# Side-chain substitutions in a minibinder against a DUF4404 family protein

The target is a DUF4404 family protein from Porticoccaceae.

Target sequence: MTSEDLKTQIQELRQQLEYASKTDSHVKDMFGSLMEDIVVLATQGPEEVDAEGVKDQLEQRATDFENRHPRIASLMRQLMDLLAKMGI

Starting binder sequence: SSPEERRRLREKAREALEMYRSGASDDEMIDFVRRFYREQGKSSQGAEIGAHLLVNLIIFRAAQQ

In silico complex, binder last:
Amino acid sequence: MTSEDLKTQIQELRQQLEYASKTDSHVKDMFGSLMEDIVVLATQGPEEVDAEGVKDQLEQRATDFENRHPRIASLMRQLMDLLAKMGI
Amino acid sequence: SSPEERRRLREKAREALEMYRSGASDDEMIDFVRRFYREQGKSSQGAEIGAHLLVNLIIFRAAQQ
Repeated sequence: MTSEDLKTQIQELRQQLEYASKTDSHVKDMFGSLMEDIVVLATQGPEEVDAEGVKDQLEQRATDFENRHPRIASLMRQLMDLLAKMGI
Repeated sequence: SSPEERRRLREKAREALEMYRSGASDDEMIDFVRRFYREQGKSSQGAEIGAHLLVNLIIFRAAQQ
């Protein structure tokens, strides 16, 4: 799992969110907060962020997507797994 | 993050949006944001992740107009 894998996963997630946002307004509302949560998790130290709280929120968002947008949920979980393997 | 860090981030995000609207490539925008995060003291890994996420957020929001 490398930086190329990370780039690919983020780009695919954006593309799937763009596609889904055309027919599901909840996707539009969630994209910004989703990306901000992942950025916070990846770039902040433990002292600045409740990392377990952010991870729980990200998992809940993935679950919220699962029925209507299973590919988005899958990509979110893959990205969280990659971040965990990177020590995040 | 501090209010000062958030202000710097917003300024850089606006600059990256201007790059996008002027036809800059994804890679050019990523390089710009990665440098910003490195200058803020983020690790190479954190800067890479942050740059990809921020650029994709900017592109997504620009496409919503």

All structures and binding outcomes here are computed predictions, untested by experiment.

## 1. I49Y

The predicted effect of I49Y, in the binder's third helix, is negative, so the starting design remains the template on which variants are built. Binder Ile49 sits among target Leu6, Ala42, Leu83 and Met86. Tyrosine may be too bulky or polar for this hydrophobic patch, although the variant cannot be placed reliably enough to tell.

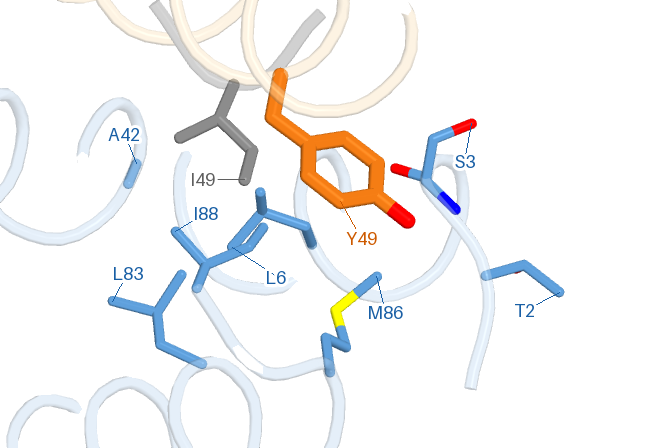
I49Y beside target Leu6, Ala42, Leu83 and Met86, with the old side chain gray, the new one orange and target residues blue. In every panel, a dashed line is a polar contact in that particular model; the text counts only contacts that most of the models share.

## 2. Y37R and Q45E

Together, Y37R and Q45E lower predicted affinity. In the template, Tyr37 of helix 2 grazes target Val39, while Gln45 of helix 3 lies against target Met86 and hydrogen-bonds to its backbone. Both substitutions bring charge near nonpolar residues, which may be costly, but the variant's binding mode is uncertain and neither can be blamed alone.

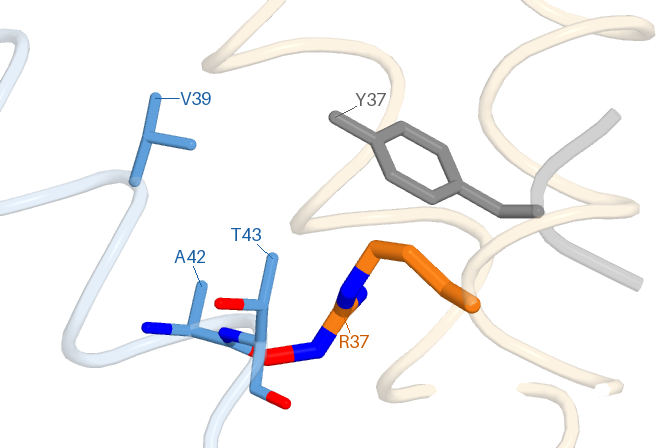
Y37R with target Val39, Ala42 and Thr43.

## 3. H52I

H52I, in helix 3, brings a large predicted gain and is carried forward. The binder's histidine contacts target Lys7, whereas isoleucine also reaches Ser3 and Leu6. A branched hydrocarbon probably suits the leucine and the aliphatic stem of the lysine better than a polar ring does. The gain comes despite lost packing against target Leu83 and Met86.

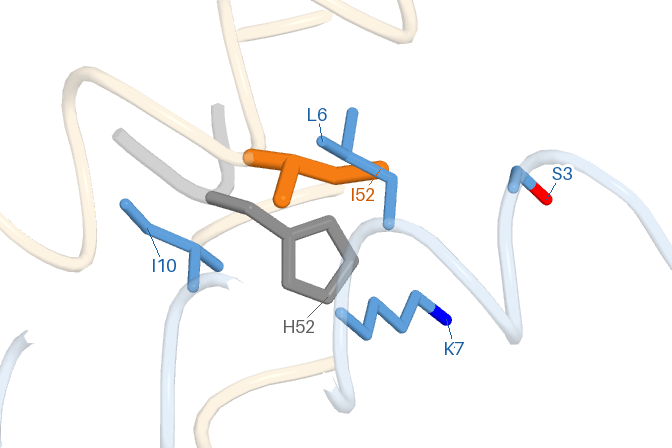
H52I among target Ser3, Leu6, Lys7 and Ile10.

## 4. D27V

Predicted binding is weaker with D27V, and the template keeps its aspartate. Binder Asp27, in helix 2, forms a salt bridge with target Lys7, which valine scarcely reaches. Losing this charge pair is the likely cost.

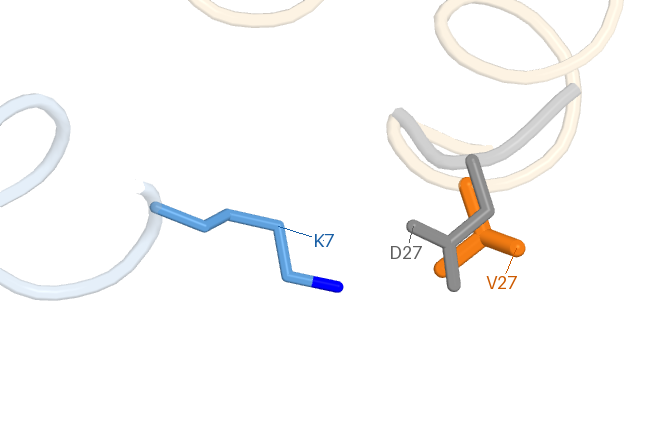
D27V opposite target Lys7.

## 5. Y37L

Y37L is expected to reduce affinity and is set aside. Either side chain rests against target Thr43, while binder Lys42 trades a hydrogen bond to target Gln44 for one to the Thr43 backbone. These modest changes do not clearly explain the result.

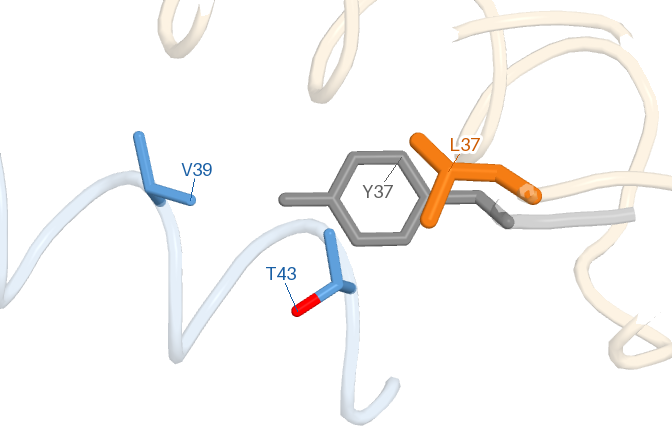
Y37L near target Val39 and Thr43.

## 6. N56I

The helix 3 substitution N56I causes a large predicted loss. Binder Asn56 touches target Ile10 and Arg14 and hydrogen-bonds to the arginine. An isoleucine side chain cannot make that bond, a plausible cause, though the variant yields no dependable complex to examine.

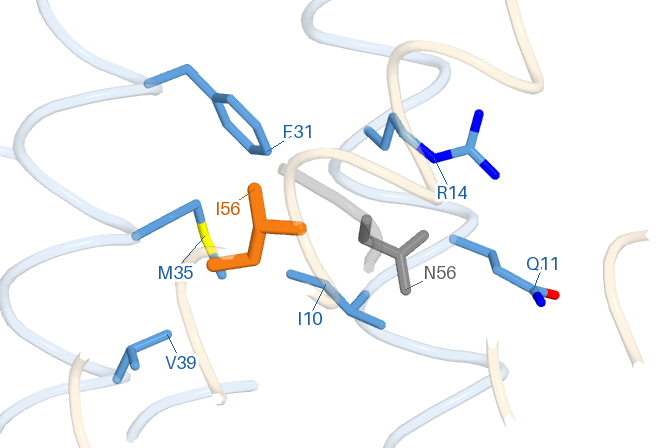
N56I, overlaid on the template's pose, with target Ile10, Arg14, Phe31 and Met35.

## 7. D26E and G50A

Predicted affinity is higher with D26E and G50A, and both enter the template. In helix 2, the longer Glu26 keeps the hydrogen bond to target Gln11, packs against that residue and adds a salt bridge to target Arg14. In helix 3, Ala50 sets a methyl group against target Val39, where glycine makes only marginal contact. Either change could help, and this variant does not separate them.

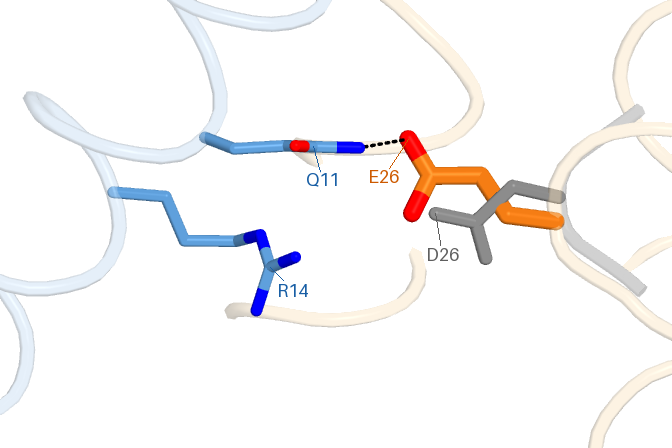
D26E with target Gln11 and Arg14.

## 8. L57I and F60W

Combining L57I and F60W in helix 3 makes predicted binding much weaker. Binder Leu57 covers target Phe31, Gly32 and Met35; isoleucine retains only Met35 of these and meets Glu36. Tryptophan keeps the partners of binder Phe60 (target Arg14, Leu17, Glu18, Lys28 and Phe31) and adds Ser21, but binder Ala50 and Leu53 lose packing. The new shapes may together disturb how the helix is seated.

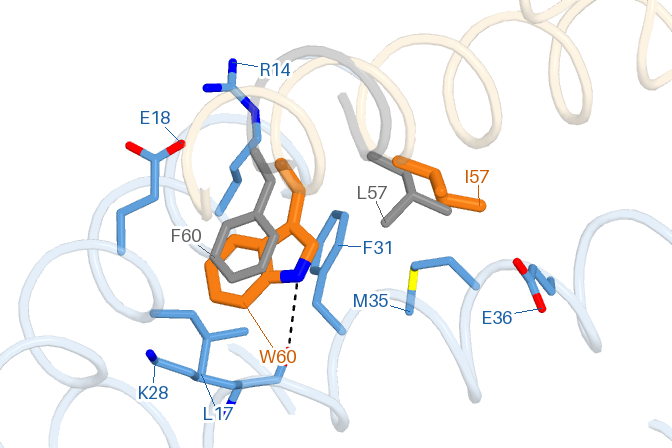
L57I and F60W with target Arg14, Leu17, Phe31, Met35 and Glu36.

## 9. A50G

The reversion A50G has a negative predicted effect, so alanine stays. Glycine gives up close contact with target Val39, and binder Gln45 and Leu53 also lose packing. Because binder Glu26 is still present, this variant isolates a contribution from Ala50, probably through its methyl contact and its greater preference for a helix.

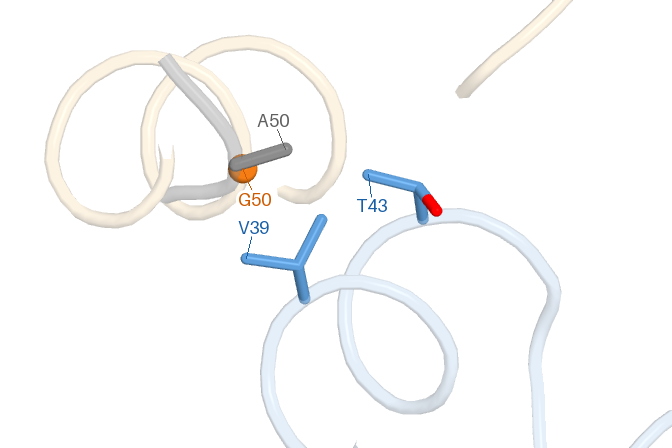
A50G beside target Val39 and Thr43.

## 10. S1W and F60N

A large predicted loss follows from S1W with F60N. Binder Ser1, in the terminal loop, only brushes target Gln44, whereas Phe60 spans a broad patch that includes target Leu17 and Phe31. Replacing that ring with a small amide is the likelier cause, but the substitutions are not separated and the variant's placement is unreliable.

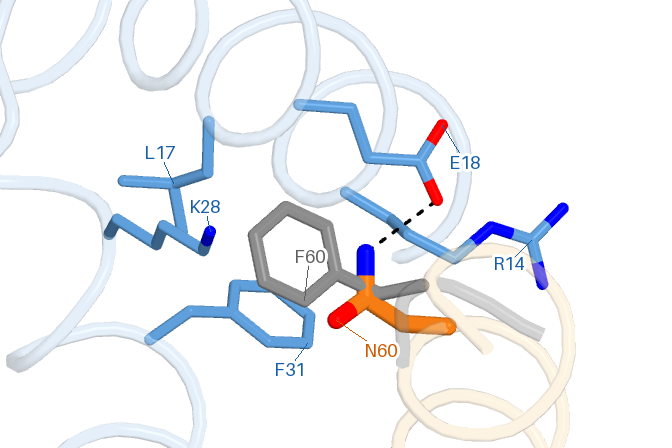
F60N among target Arg14, Leu17, Glu18, Lys28 and Phe31.

## 11. L54I

L54I leaves predicted affinity about the same and is not retained. Binder Leu54, in helix 3, has no consistent partner on the target, while isoleucine reaches target Val39. An added contact need not bring a detectable benefit.

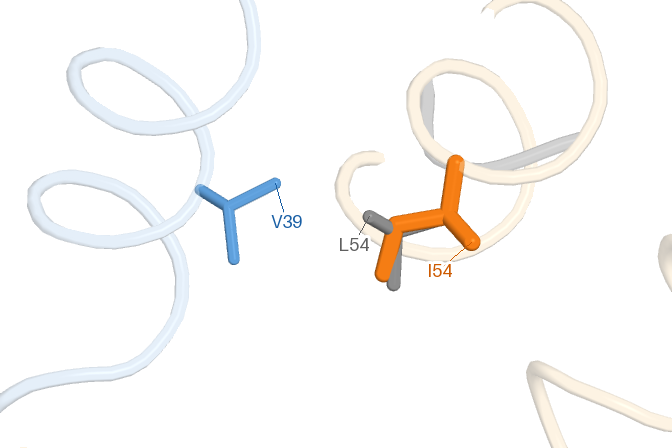
L54I next to target Val39.

## 12. L53Q

The predicted effect of L53Q, also in helix 3, is roughly neutral, and the template is unchanged. Binder Leu53 faces target Leu6, Ile10, Met35, Ile38 and Val39, and glutamine keeps all but Leu6. That a polar residue of similar size is tolerated in so hydrophobic a site suggests that leucine contributes less than its contacts imply.

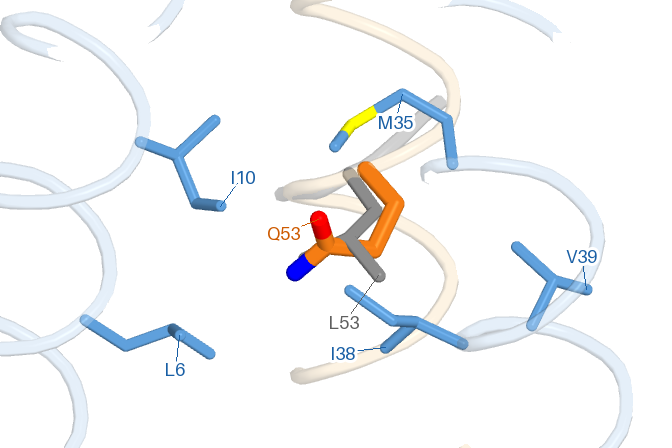
L53Q among target Leu6, Ile10, Met35, Ile38 and Val39.

## 13. K42Y

K42Y, in the loop before helix 3, lowers predicted affinity. Like lysine, tyrosine lies against target Thr43 and hydrogen-bonds to its backbone. Apart from binder Leu53 losing touch with target Leu6, the contacts offer little explanation.

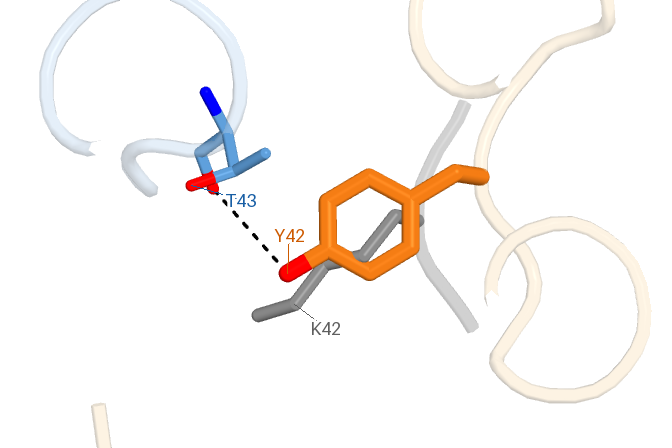
K42Y beside target Thr43.

## 14. N56K and F60Y

With N56K and F60Y, predicted binding is far weaker. Lysine replaces the binder asparagine that hydrogen-bonds to target Arg14, potentially bringing like charges together, and tyrosine adds a hydroxyl near target Leu17 and Phe31. Both explanations are tentative, since no trustworthy arrangement of the complex emerges.

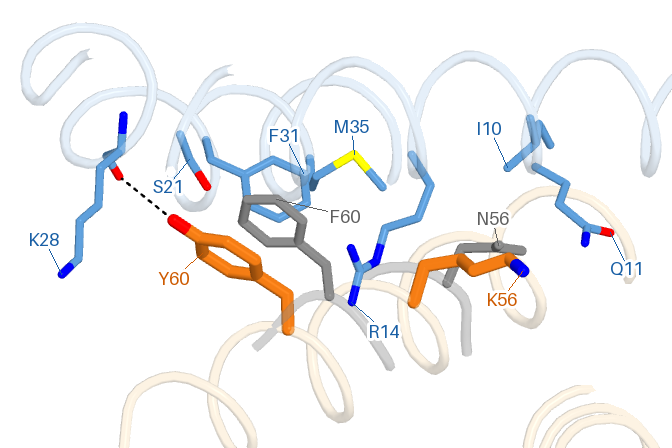
N56K and F60Y with target Ile10, Arg14, Ser21, Lys28 and Phe31.

## 15. I52W

I52W is expected to reduce affinity sharply. The template's Ile52 fits against target Leu6, Lys7 and Ile10, and tryptophan exchanges Leu6 for Gln11. The salt bridge from binder Asp27 to target Lys7 disappears, and binder Glu5 comes close to the like-charged target Glu48. The indole seems too large to fit without disrupting other interactions.

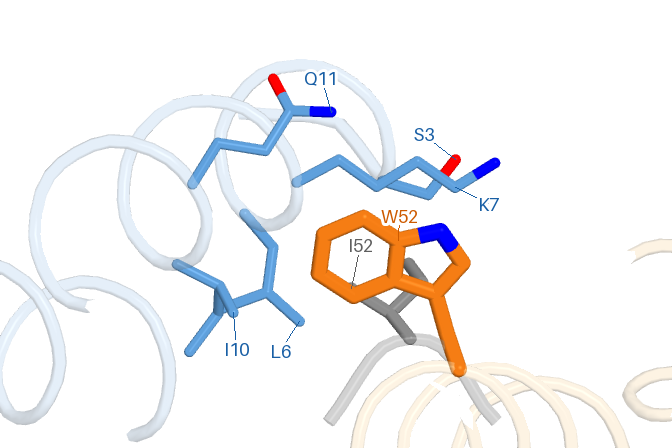
I52W with target Leu6, Lys7, Ile10 and Gln11.

## 16. K42G

The predicted effect of K42G is strongly negative. Glycine loses both the packing and the hydrogen bond that binder Lys42 makes with target Thr43, and binder Tyr37 leaves that threonine too. The loop probably loses an anchor and may also become more flexible.

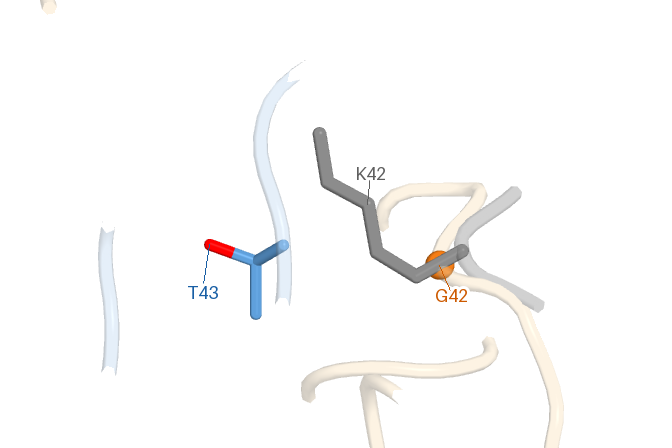
K42G near target Thr43.

## 17. L57A and R61K

L57A and R61K, both in helix 3, give a predicted loss. Alanine touches target Met35 but no longer Phe31 or Gly32. Lysine, though still positive, fails to maintain the salt bridge from binder Arg61 to target Glu36, perhaps for lack of reach. Either deficit could account for the outcome.

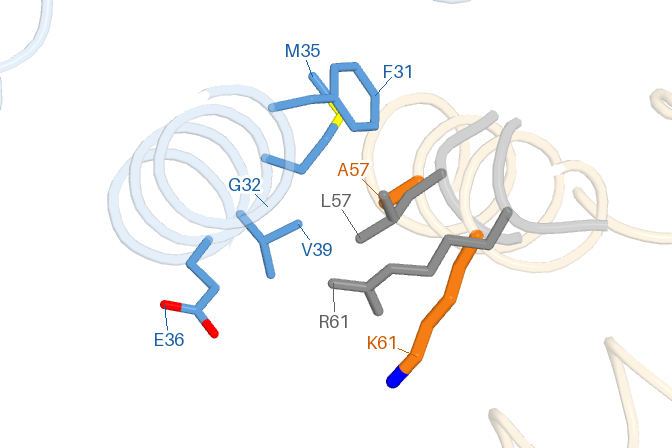
L57A and R61K with target Phe31, Gly32, Met35 and Glu36.

## 18. S1L and Q64K

Predicted affinity is much lower with S1L and Q64K. Binder position 1 remains at the fringe of target Gln44. At the end of helix 3, binder Gln64 hydrogen-bonds to target Ser21 and lies along Lys28; lysine loses the bond and hardly meets Lys28, possibly through charge repulsion. The contacts point to Q64K, although it is not tested alone.

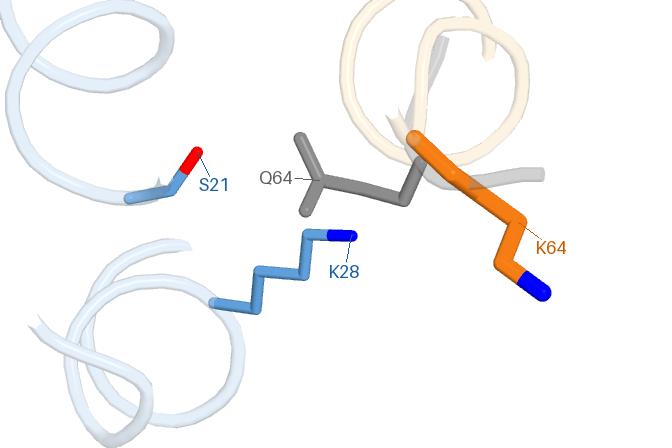
Q64K with target Ser21 and Lys28.

## 19. L53A

L53A produces a large predicted gain and joins the template. Alanine keeps contact with target Met35 and Ile38 while giving up Leu6, Ile10 and Val39. Nearby, target Phe31 gains contact with binder Asn56 and loses it with binder Leu57. Given that the similarly sized glutamine performs like leucine, both may crowd this site, whereas alanine may let the helix settle more comfortably.

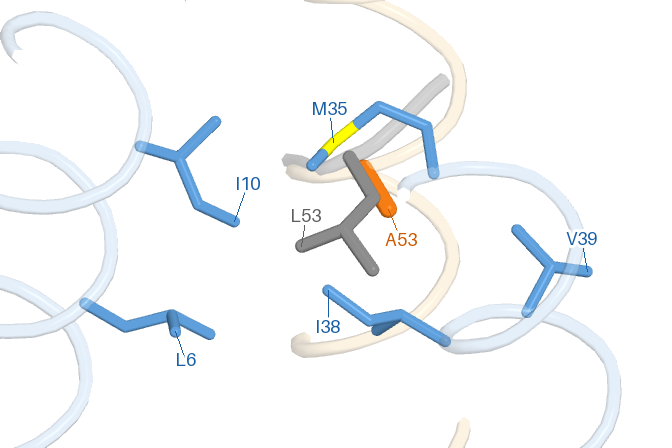
L53A among target Leu6, Ile10, Met35, Ile38 and Val39.

## The resulting design and the target's preferences

The best design carries D26E, G50A, H52I and L53A, and its predicted binding is far stronger than that of the starting design, with a confidently modelled interface.

Final binder sequence: SSPEERRRLREKAREALEMYRSGASEDEMIDFVRRFYREQGKSSQGAEIAAIALVNLIIFRAAQQ

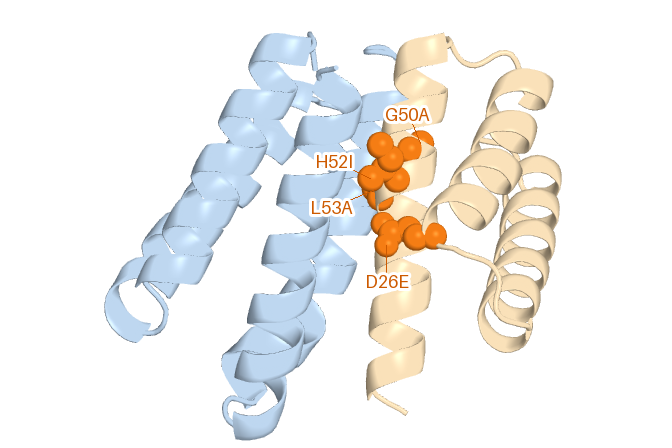
The whole final complex, with the target pale blue, the binder pale orange and the substituted side chains as orange spheres.

The predictions favor a third helix whose nonpolar side chains are closely matched in size to the target surface. Binder Ile49 and Ile52 meet target Leu6, Ala50 meets target Val39, and Ala53 faces target Met35 and Ile38. Further along, binder Leu57 covers target Gly32 and Met35, and binder Phe60 covers target Leu17 and Phe31.

Around this core they favor complementary polar groups: binder Glu26 and Asn56 for target Arg14, Asp27 for target Lys7, Lys42 for the backbone of target Thr43, Gln45 for that of target Met86, and Arg61 for target Glu36. Support for binder positions 26, 45, 57, 60 and 61, and for keeping Gln64, comes only from paired substitutions.

The predictions disfavor large aromatic residues at binder positions 49 and 52, glycine at 42 or 50, tyrosine at 42, leucine at 37, and hydrophobic replacements for Asp27 or Asn56. At position 53 they prefer alanine to leucine or glutamine, even though the larger side chains touch more of the target.